Designing a minibinder against an oxalate-binding protein

The starting design is a 70-residue helical minibinder, and its target is an oxalate-binding protein from unclassified Oscillospiraceae, possibly a single domain of it. All structures and binding outcomes here come from computer prediction, not from measurement.

Target sequence: MRCITIESNRAEAAGIKYRSKRKRGLKMTTGQRKTEEKQNLRGGKGVTVFEYLLDEKQLDGRCRMFAKLTVKPHSSIGYHVHQGDSETYYILSGRGVYNDNQEKTYEVKPGDVTYTGSGFGHSVENTGDEDLVFIALIIYSDR

Starting design: NEEFFRKNGSPENAAMYKNFRRLLKRYLKKGGDPALAKKLEKAMQAGQLQEALQAIHAALQEQQQRQRQQ

In silico complex, binder last:
Amino acid sequence: MRCITIESNRAEAAGIKYRSKRKRGLKMTTGQRKTEEKQNLRGGKGVTVFEYLLDEKQLDGRCRMFAKLTVKPHSSIGYHVHQGDSETYYILSGRGVYNDNQEKTYEVKPGDVTYTGSGFGHSVENTGDEDLVFIALIIYSDR
Amino acid sequence: NEEFFRKNGSPENAAMYKNFRRLLKRYLKKGGDPALAKKLEKAMQAGQLQEALQAIHAALQEQQQRQRQQ
């Protein structure tokens, strides 16, 4: 840790009028999130962009990930099986084709929710010309 | 603990077992290898749930890929 946390209450309790410029520089503000771009995710096509909504400390060992994912046009997340965790997508915009456990294939659209439990598999493909955007939540099983 | 899981089958384990059985039936219906199916069923009965699930998912993916290439 390079700086001491300076919350308004702590500064007030110490009787110090201290406006922490370093607290404004902390990477906990809205809109300053870690992002990653991954190609051929899980053996799929094209590009998927991750915007992590919580960091590892905030996930507190209870969830593997809480992120906003963008599957670029004509890109996909390849078929994969969850083991020891589950994954939920909540679709925000765009359209895609979802493979549900090798049993069903269906379109997902804004407002749809998918759930893949431990031992189940899934994939999603953006078949359109616009971004497919969803929230992904991965929760650890029986911890 | 082991006895509990063997006798009770947690809700998650029960769902995984049901999923395995459905996928195994699907695999065989699509012309899957009966010898592999027998091996995987034995693994499941021996408590190797994750290994059996991994294997049946892989087998189904391979089946699907072959069908797409035909």

The binder lays its second and fourth helices across the target's strands and loops. From helix 2, Glu12 and Met16 rest on target Ser118, Asn19 hydrogen bonds to target Asn101 and the Gly119 backbone, Arg22 forms a salt bridge with target Glu103, and Arg26 reaches target Gln102. From helix 4, Gln54 meets target Gln83, His57 and Gln61 lie against target Tyr79, and Leu60 touches target Gln102. Every edit is made in the binder, on the best design so far.

Problem: With methionine in place of Leu53, how does predicted affinity compare with the starting design's?

Solution: It falls far short. Leu53, in helix 4, only grazes target Gly119, yet with methionine the model cannot place the binder confidently. Perhaps a longer side chain has no room here.

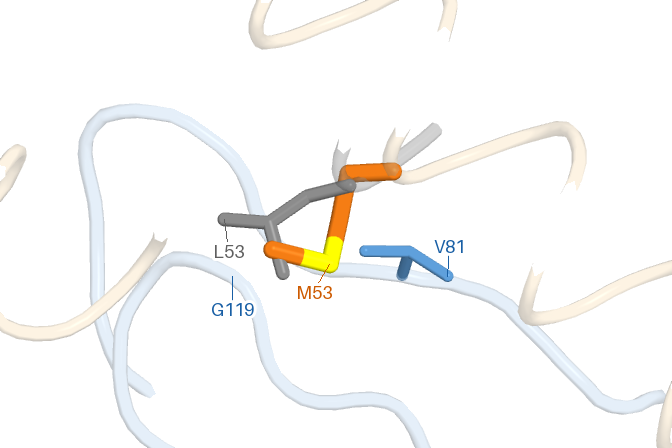
Methionine in place of Leu53 near target Val81 and Gly119, with the old side chain gray, the new one orange and target residues blue. These views use one predicted model apiece and draw its polar contacts as dashes; some don't hold up in repeat predictions, and the text doesn't count them.

Problem: With threonine in place of Leu23 and tryptophan in place of His57, does predicted binding go down?

Solution: Yes, steeply, and no reliable pose remains. Leu23, in helix 2, only brushes the target, whereas His57 packs against target Tyr79, Val81 and Phe120 and hydrogen bonds to Tyr79 and the Gly119 backbone. Bulky tryptophan may not fit there, though either edit could be responsible.

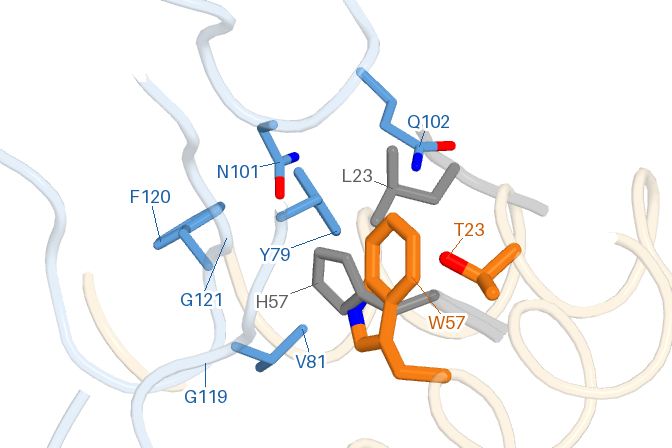
Tryptophan in place of His57 and threonine in place of Leu23, with target Tyr79, Val81, Asn101 and Phe120.

Problem: Is a design with phenylalanine in place of Gln54 expected to keep, gain or lose binding?

Solution: It is likely to lose binding. The ring packs on target Val81 and Gln83 but cannot make glutamine's hydrogen bond to Gln83. Binder Glu12 also slips off target Ser118, so the rigid ring may shift the whole binder.

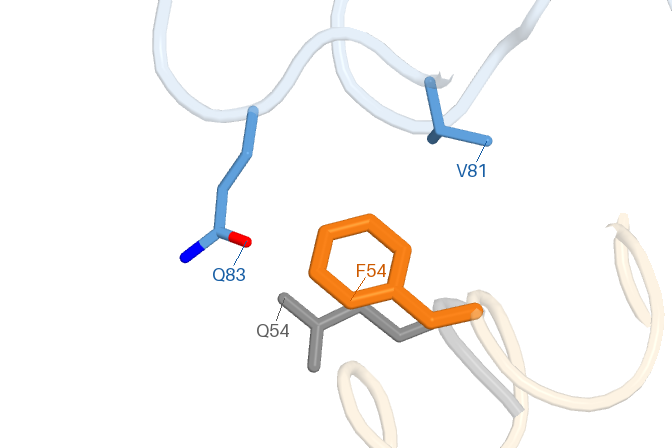
Phenylalanine in place of Gln54, beside target Val81 and Gln83.

Problem: In what direction, if any, would aspartate in place of Glu12 move predicted binding?

Solution: Downward. Glutamate packs on target Ser118 and hydrogen bonds to target Ser141, while aspartate scarcely reaches Ser141. It has the same charge but is one carbon shorter, so reach seems to matter.

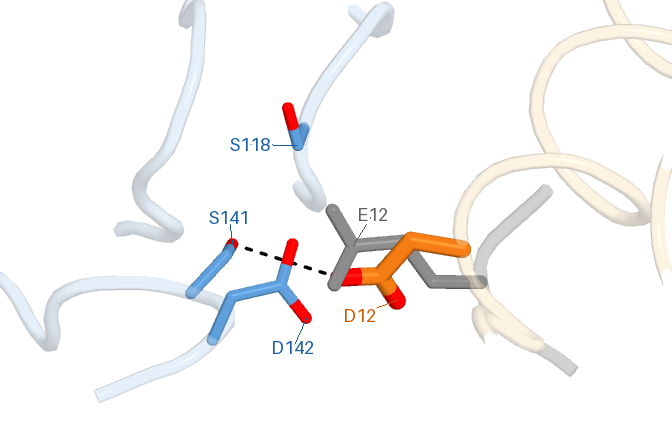
Aspartate in place of Glu12, near target Ser118, Ser141 and Asp142.

Problem: How does asparagine in place of Gln54 compare with the best design so far in predicted affinity?

Solution: It matches it closely and is not kept. The shorter amide loses the hydrogen bond to target Gln83, while binder Leu53 settles onto target Gly119. That bond appears dispensable, so its loss alone probably does not explain the phenylalanine result.

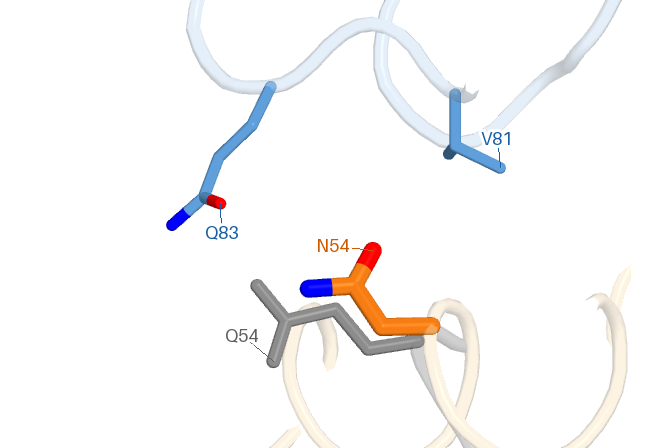
Asparagine in place of Gln54, beside target Val81 and Gln83.

Problem: With leucine in place of Ala15 and tyrosine in place of Gln61, does predicted binding drop?

Solution: Yes, it drops. Position 15, in helix 2, still only skims target Phe120. Tyrosine keeps glutamine's packing on target Tyr79 and adds target Gln102. These contacts do not explain the loss.

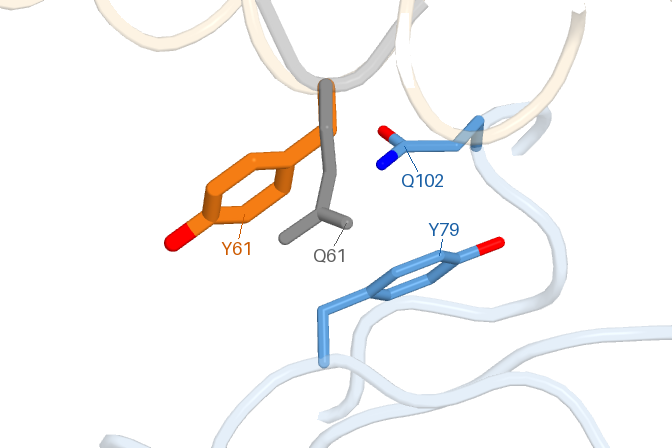
Tyrosine in place of Gln61, beside target Tyr79 and Gln102.

Problem: Should we expect glutamine in place of His57 to keep, gain or lose binding?

Solution: Expect a large loss, with no convincing pose. Glutamine can hydrogen bond, but it lacks the flat ring that lies against target Tyr79, Val81 and Phe120. Together with the tryptophan design, this suggests a site that needs both histidine's compact shape and its polar atoms.

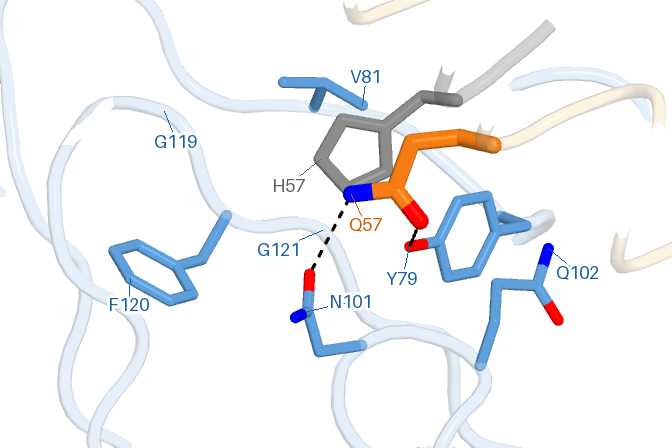
Glutamine in place of His57, among target Tyr79, Val81, Gly119 and Phe120.

Problem: Which way, if at all, would lysine in place of Leu53 shift predicted binding?

Solution: Sharply downward, and the pose becomes uncertain. Like methionine, lysine is longer than leucine, and it also brings a charge toward target Gly119. Both results fit a cramped space.

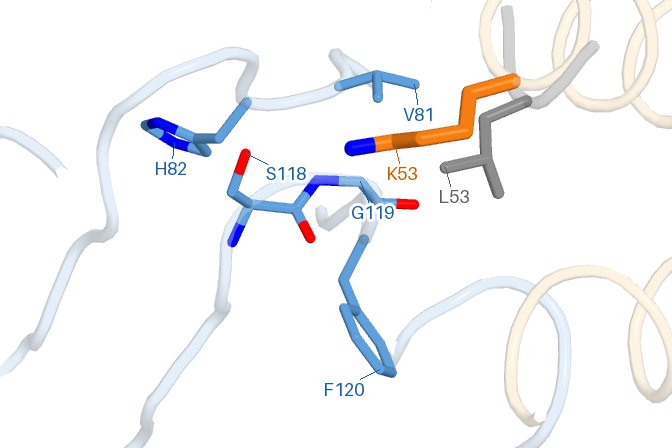
Lysine in place of Leu53, laid onto the earlier design's pose near target Val81, His82 and Gly119.

Problem: How does predicted affinity with proline in place of Ala15 compare with that of the best design so far?

Solution: It falls short. The faint contact with target Phe120 persists, but binder Glu12 loses target Ser118 and Ser141. Proline lacks the backbone hydrogen a helix uses, and may distort the turn carrying Glu12.

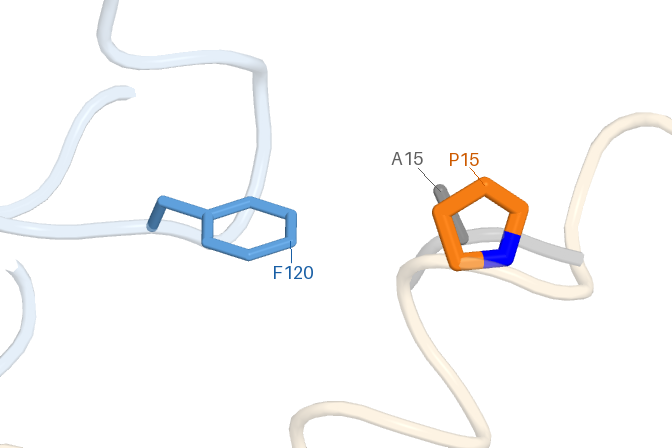
Proline in place of Ala15, near target Phe120.

Problem: With aspartate in place of Gln50, does predicted binding go down?

Solution: No, it goes up, and this becomes the best design so far. Gln50, in helix 4, has no lasting contact with the target. Aspartate packs on target Gln83 and hydrogen bonds to it through its own backbone, and binder Leu53 now rests on target Gly119. The shorter side chain may let the helix sit closer.

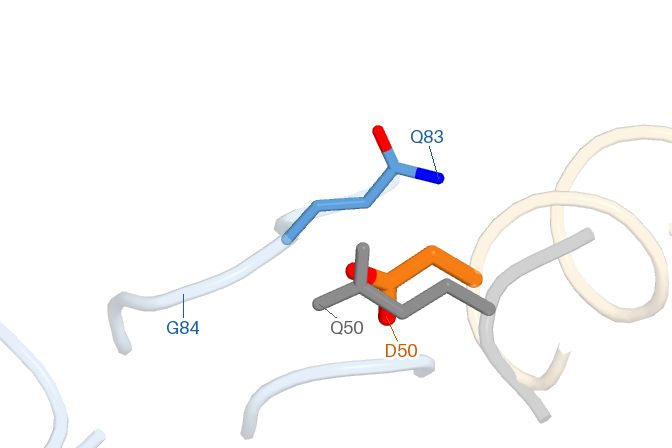
Aspartate in place of Gln50, beside target Gln83 and Gly84.

Problem: With Asp50 retained, are methionine in place of Leu49 and methionine in place of Gln54 expected to keep, gain or lose binding?

Solution: They are likely to gain binding, and both are carried forward. Position 49, in helix 4, stays clear of the target. Gln54 by now packs only on target Val81, while methionine covers both Val81 and Gln83. A flexible, nonpolar chain plausibly suits this surface better than phenylalanine's ring, though the two edits cannot be separated.

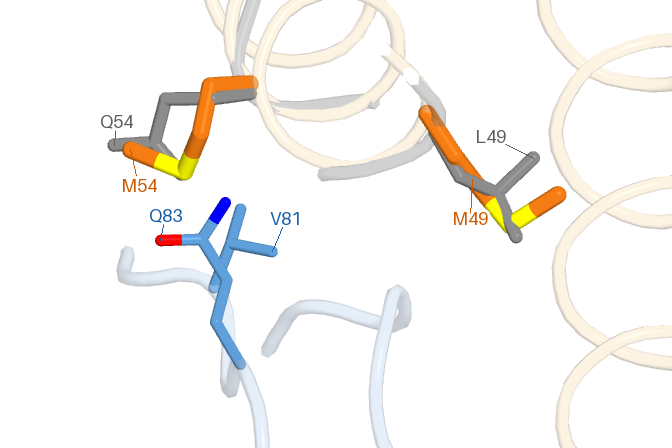
Methionine in place of Gln54 and of Leu49, with target Val81 and Gln83.

Problem: In what direction, if any, would lysine in place of Arg22 and lysine in place of Leu24 move predicted binding?

Solution: Far downward. The binder takes a different pose, in which Lys22 merely brushes target Gly61 and Asp142, and the salt bridge to target Glu103 is gone. Position 24 does not engage the target in either pose, so a charge there might act by unsettling the binder's fold.

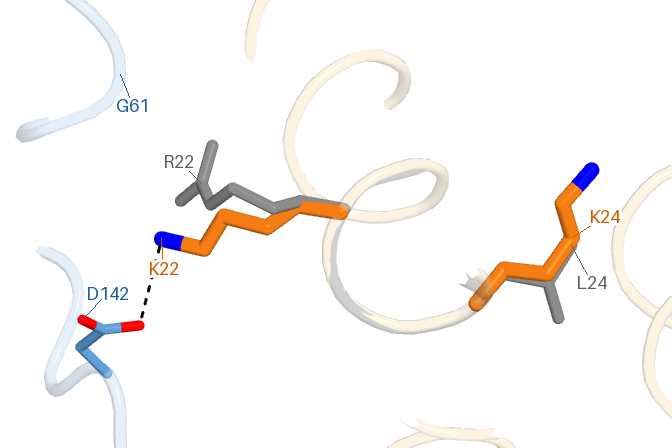
Lysine in place of Arg22 and of Leu24, with the old binder laid onto the new pose near target Gly61 and Asp142.

Problem: With threonine in place of Glu12 and lysine in place of Arg22, how does predicted affinity compare with the current best's?

Solution: It falls short. Lysine keeps the salt bridge to target Glu103, so it need not change the pose. In the best design so far, Glu12 also forms a salt bridge with target Arg143, alongside its Ser118 and Ser141 contacts. Short, neutral threonine trades all these for packing on target Asp142, and binder Met16 loses Arg143, making position 12 the likelier cause.

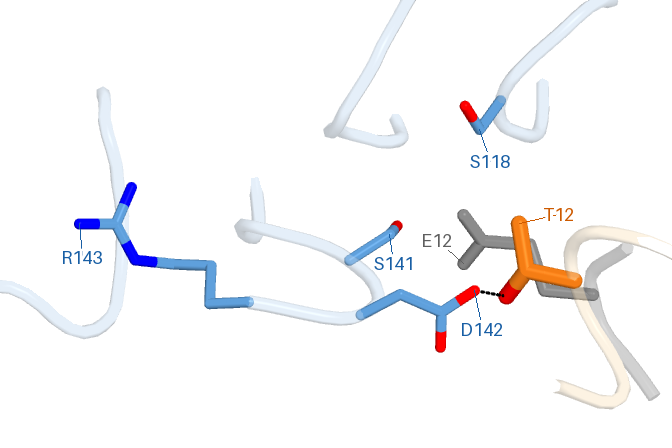
Threonine in place of Glu12, near target Ser118, Ser141, Asp142 and Arg143.

Problem: With glutamate in place of Asn13 and valine in place of Leu53, does predicted binding fall?

Solution: Yes, it falls. Position 13, in helix 2, loses a marginal contact with target Arg143. Valine packs on target Gly119 and, unlike the longer replacements, preserves a pose. The contacts leave the decline unexplained, though valine generally suits helices less well than leucine.

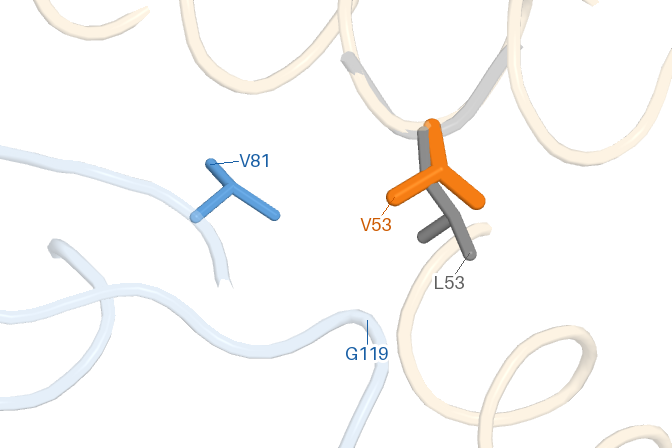
Valine in place of Leu53, near target Val81 and Gly119.

Problem: Are threonine in place of Ser10 and glutamate in place of Asn13 expected to keep, gain or lose binding?

Solution: They are likely to keep it, and neither is adopted. Position 10 lies in a loop with no stable target contact, and Glu13, like asparagine, only grazes target Arg143. Since Glu13 is tolerated here, suspicion for the previous design falls on valine.

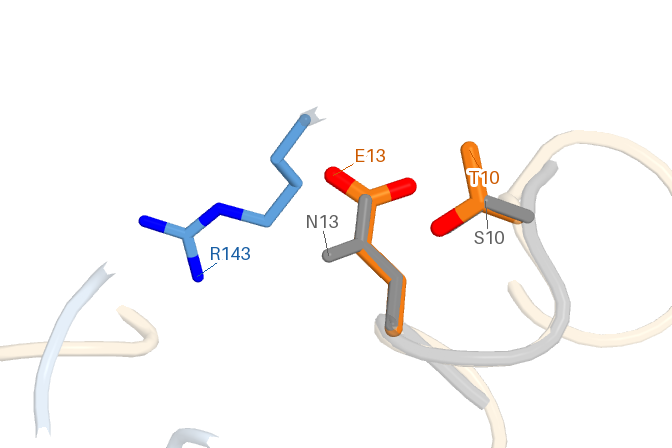
Glutamate in place of Asn13 and threonine in place of Ser10, with target Arg143.

Problem: On the current best, which way, if any, would aspartate in place of Glu12 move predicted binding?

Solution: Downward. Aspartate holds none of glutamate's contacts with target Ser118, Ser141 and Arg143. Binder Met16 also loses Arg143, and binder Arg22 stops packing on target Glu103, suggesting that Glu12 helps seat the whole helix.

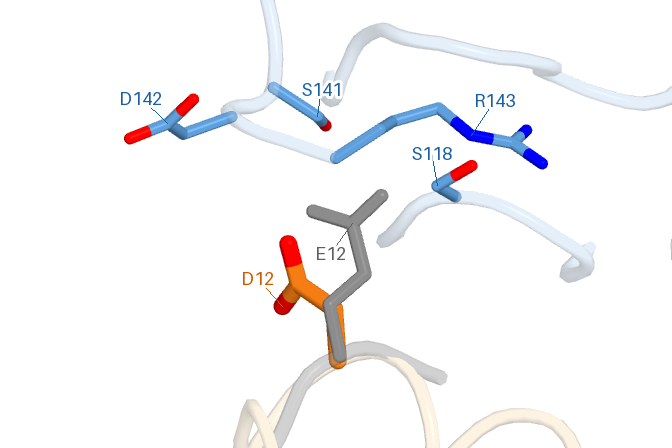
Aspartate in place of Glu12, with target Ser118, Ser141, Asp142 and Arg143.

Problem: How does a design with aspartate in place of Glu12 and isoleucine in place of Met54 compare with the best design so far in predicted affinity?

Solution: It falls short. Isoleucine preserves the packing on target Val81 and Gln83, but aspartate only skims target Ser141 and Asp142, and helix 2 loosens as before. Aspartate alone already lowers predicted binding, so isoleucine's effect is unclear.

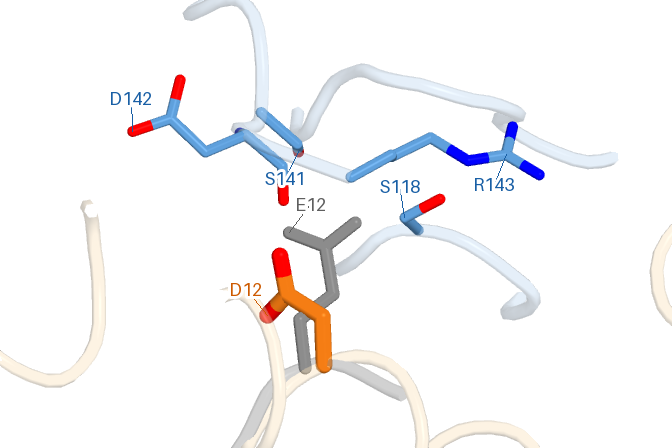
Aspartate in place of Glu12, shown near target Ser141, Asp142 and Arg143.

Problem: With threonine in place of Met16 and histidine in place of Met54, does predicted binding go down?

Solution: Yes, by a wide margin, and no dependable pose emerges. Met16 spans target Ser118, Gly119 and Arg143, probably too far for threonine, while histidine puts a rigid, polar ring against target Val81. Either edit, or both, could be responsible.

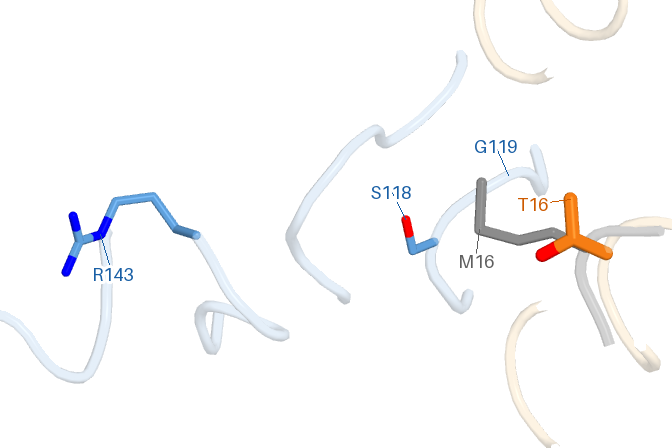
Threonine in place of Met16, near target Ser118, Gly119 and Arg143.

The best design overall carries methionine in place of Leu49, aspartate in place of Gln50 and methionine in place of Gln54. It is predicted to bind better than the start, with a confidently modelled interface.

Final design: NEEFFRKNGSPENAAMYKNFRRLLKRYLKKGGDPALAKKLEKAMQAGQMDEALMAIHAALQEQQQRQRQQ

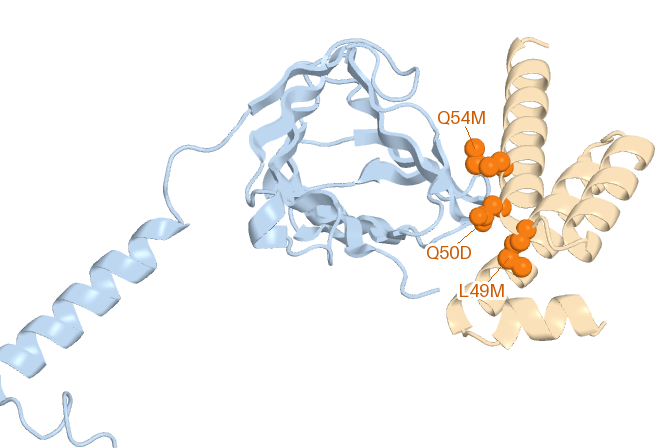
The final complex, with the target pale blue, the binder pale orange and the side chains that differ from the start as orange spheres.

On helix 4, the predictions favor histidine at 57, against target Tyr79, Val81 and Phe120, and leucine at 53, beside target Gly119. They favor aspartate at 50, which meets target Gln83 and, in the final model, forms a salt bridge with target Arg143. Methionine at 54 covers target Val81 and Gln83, though its predicted gain comes paired with Met49.

On helix 2, they favor glutamate at 12, long enough to reach target Ser141 and Arg143. The best model also keeps a long nonpolar chain at 16, a positive charge at 22 for target Glu103, and the hydrogen bonds of Asn19 and Arg26, two positions never varied. The predictions argue against shortening position 12, putting proline at 15, lengthening 53, placing a bulky ring at 54 or replacing His57.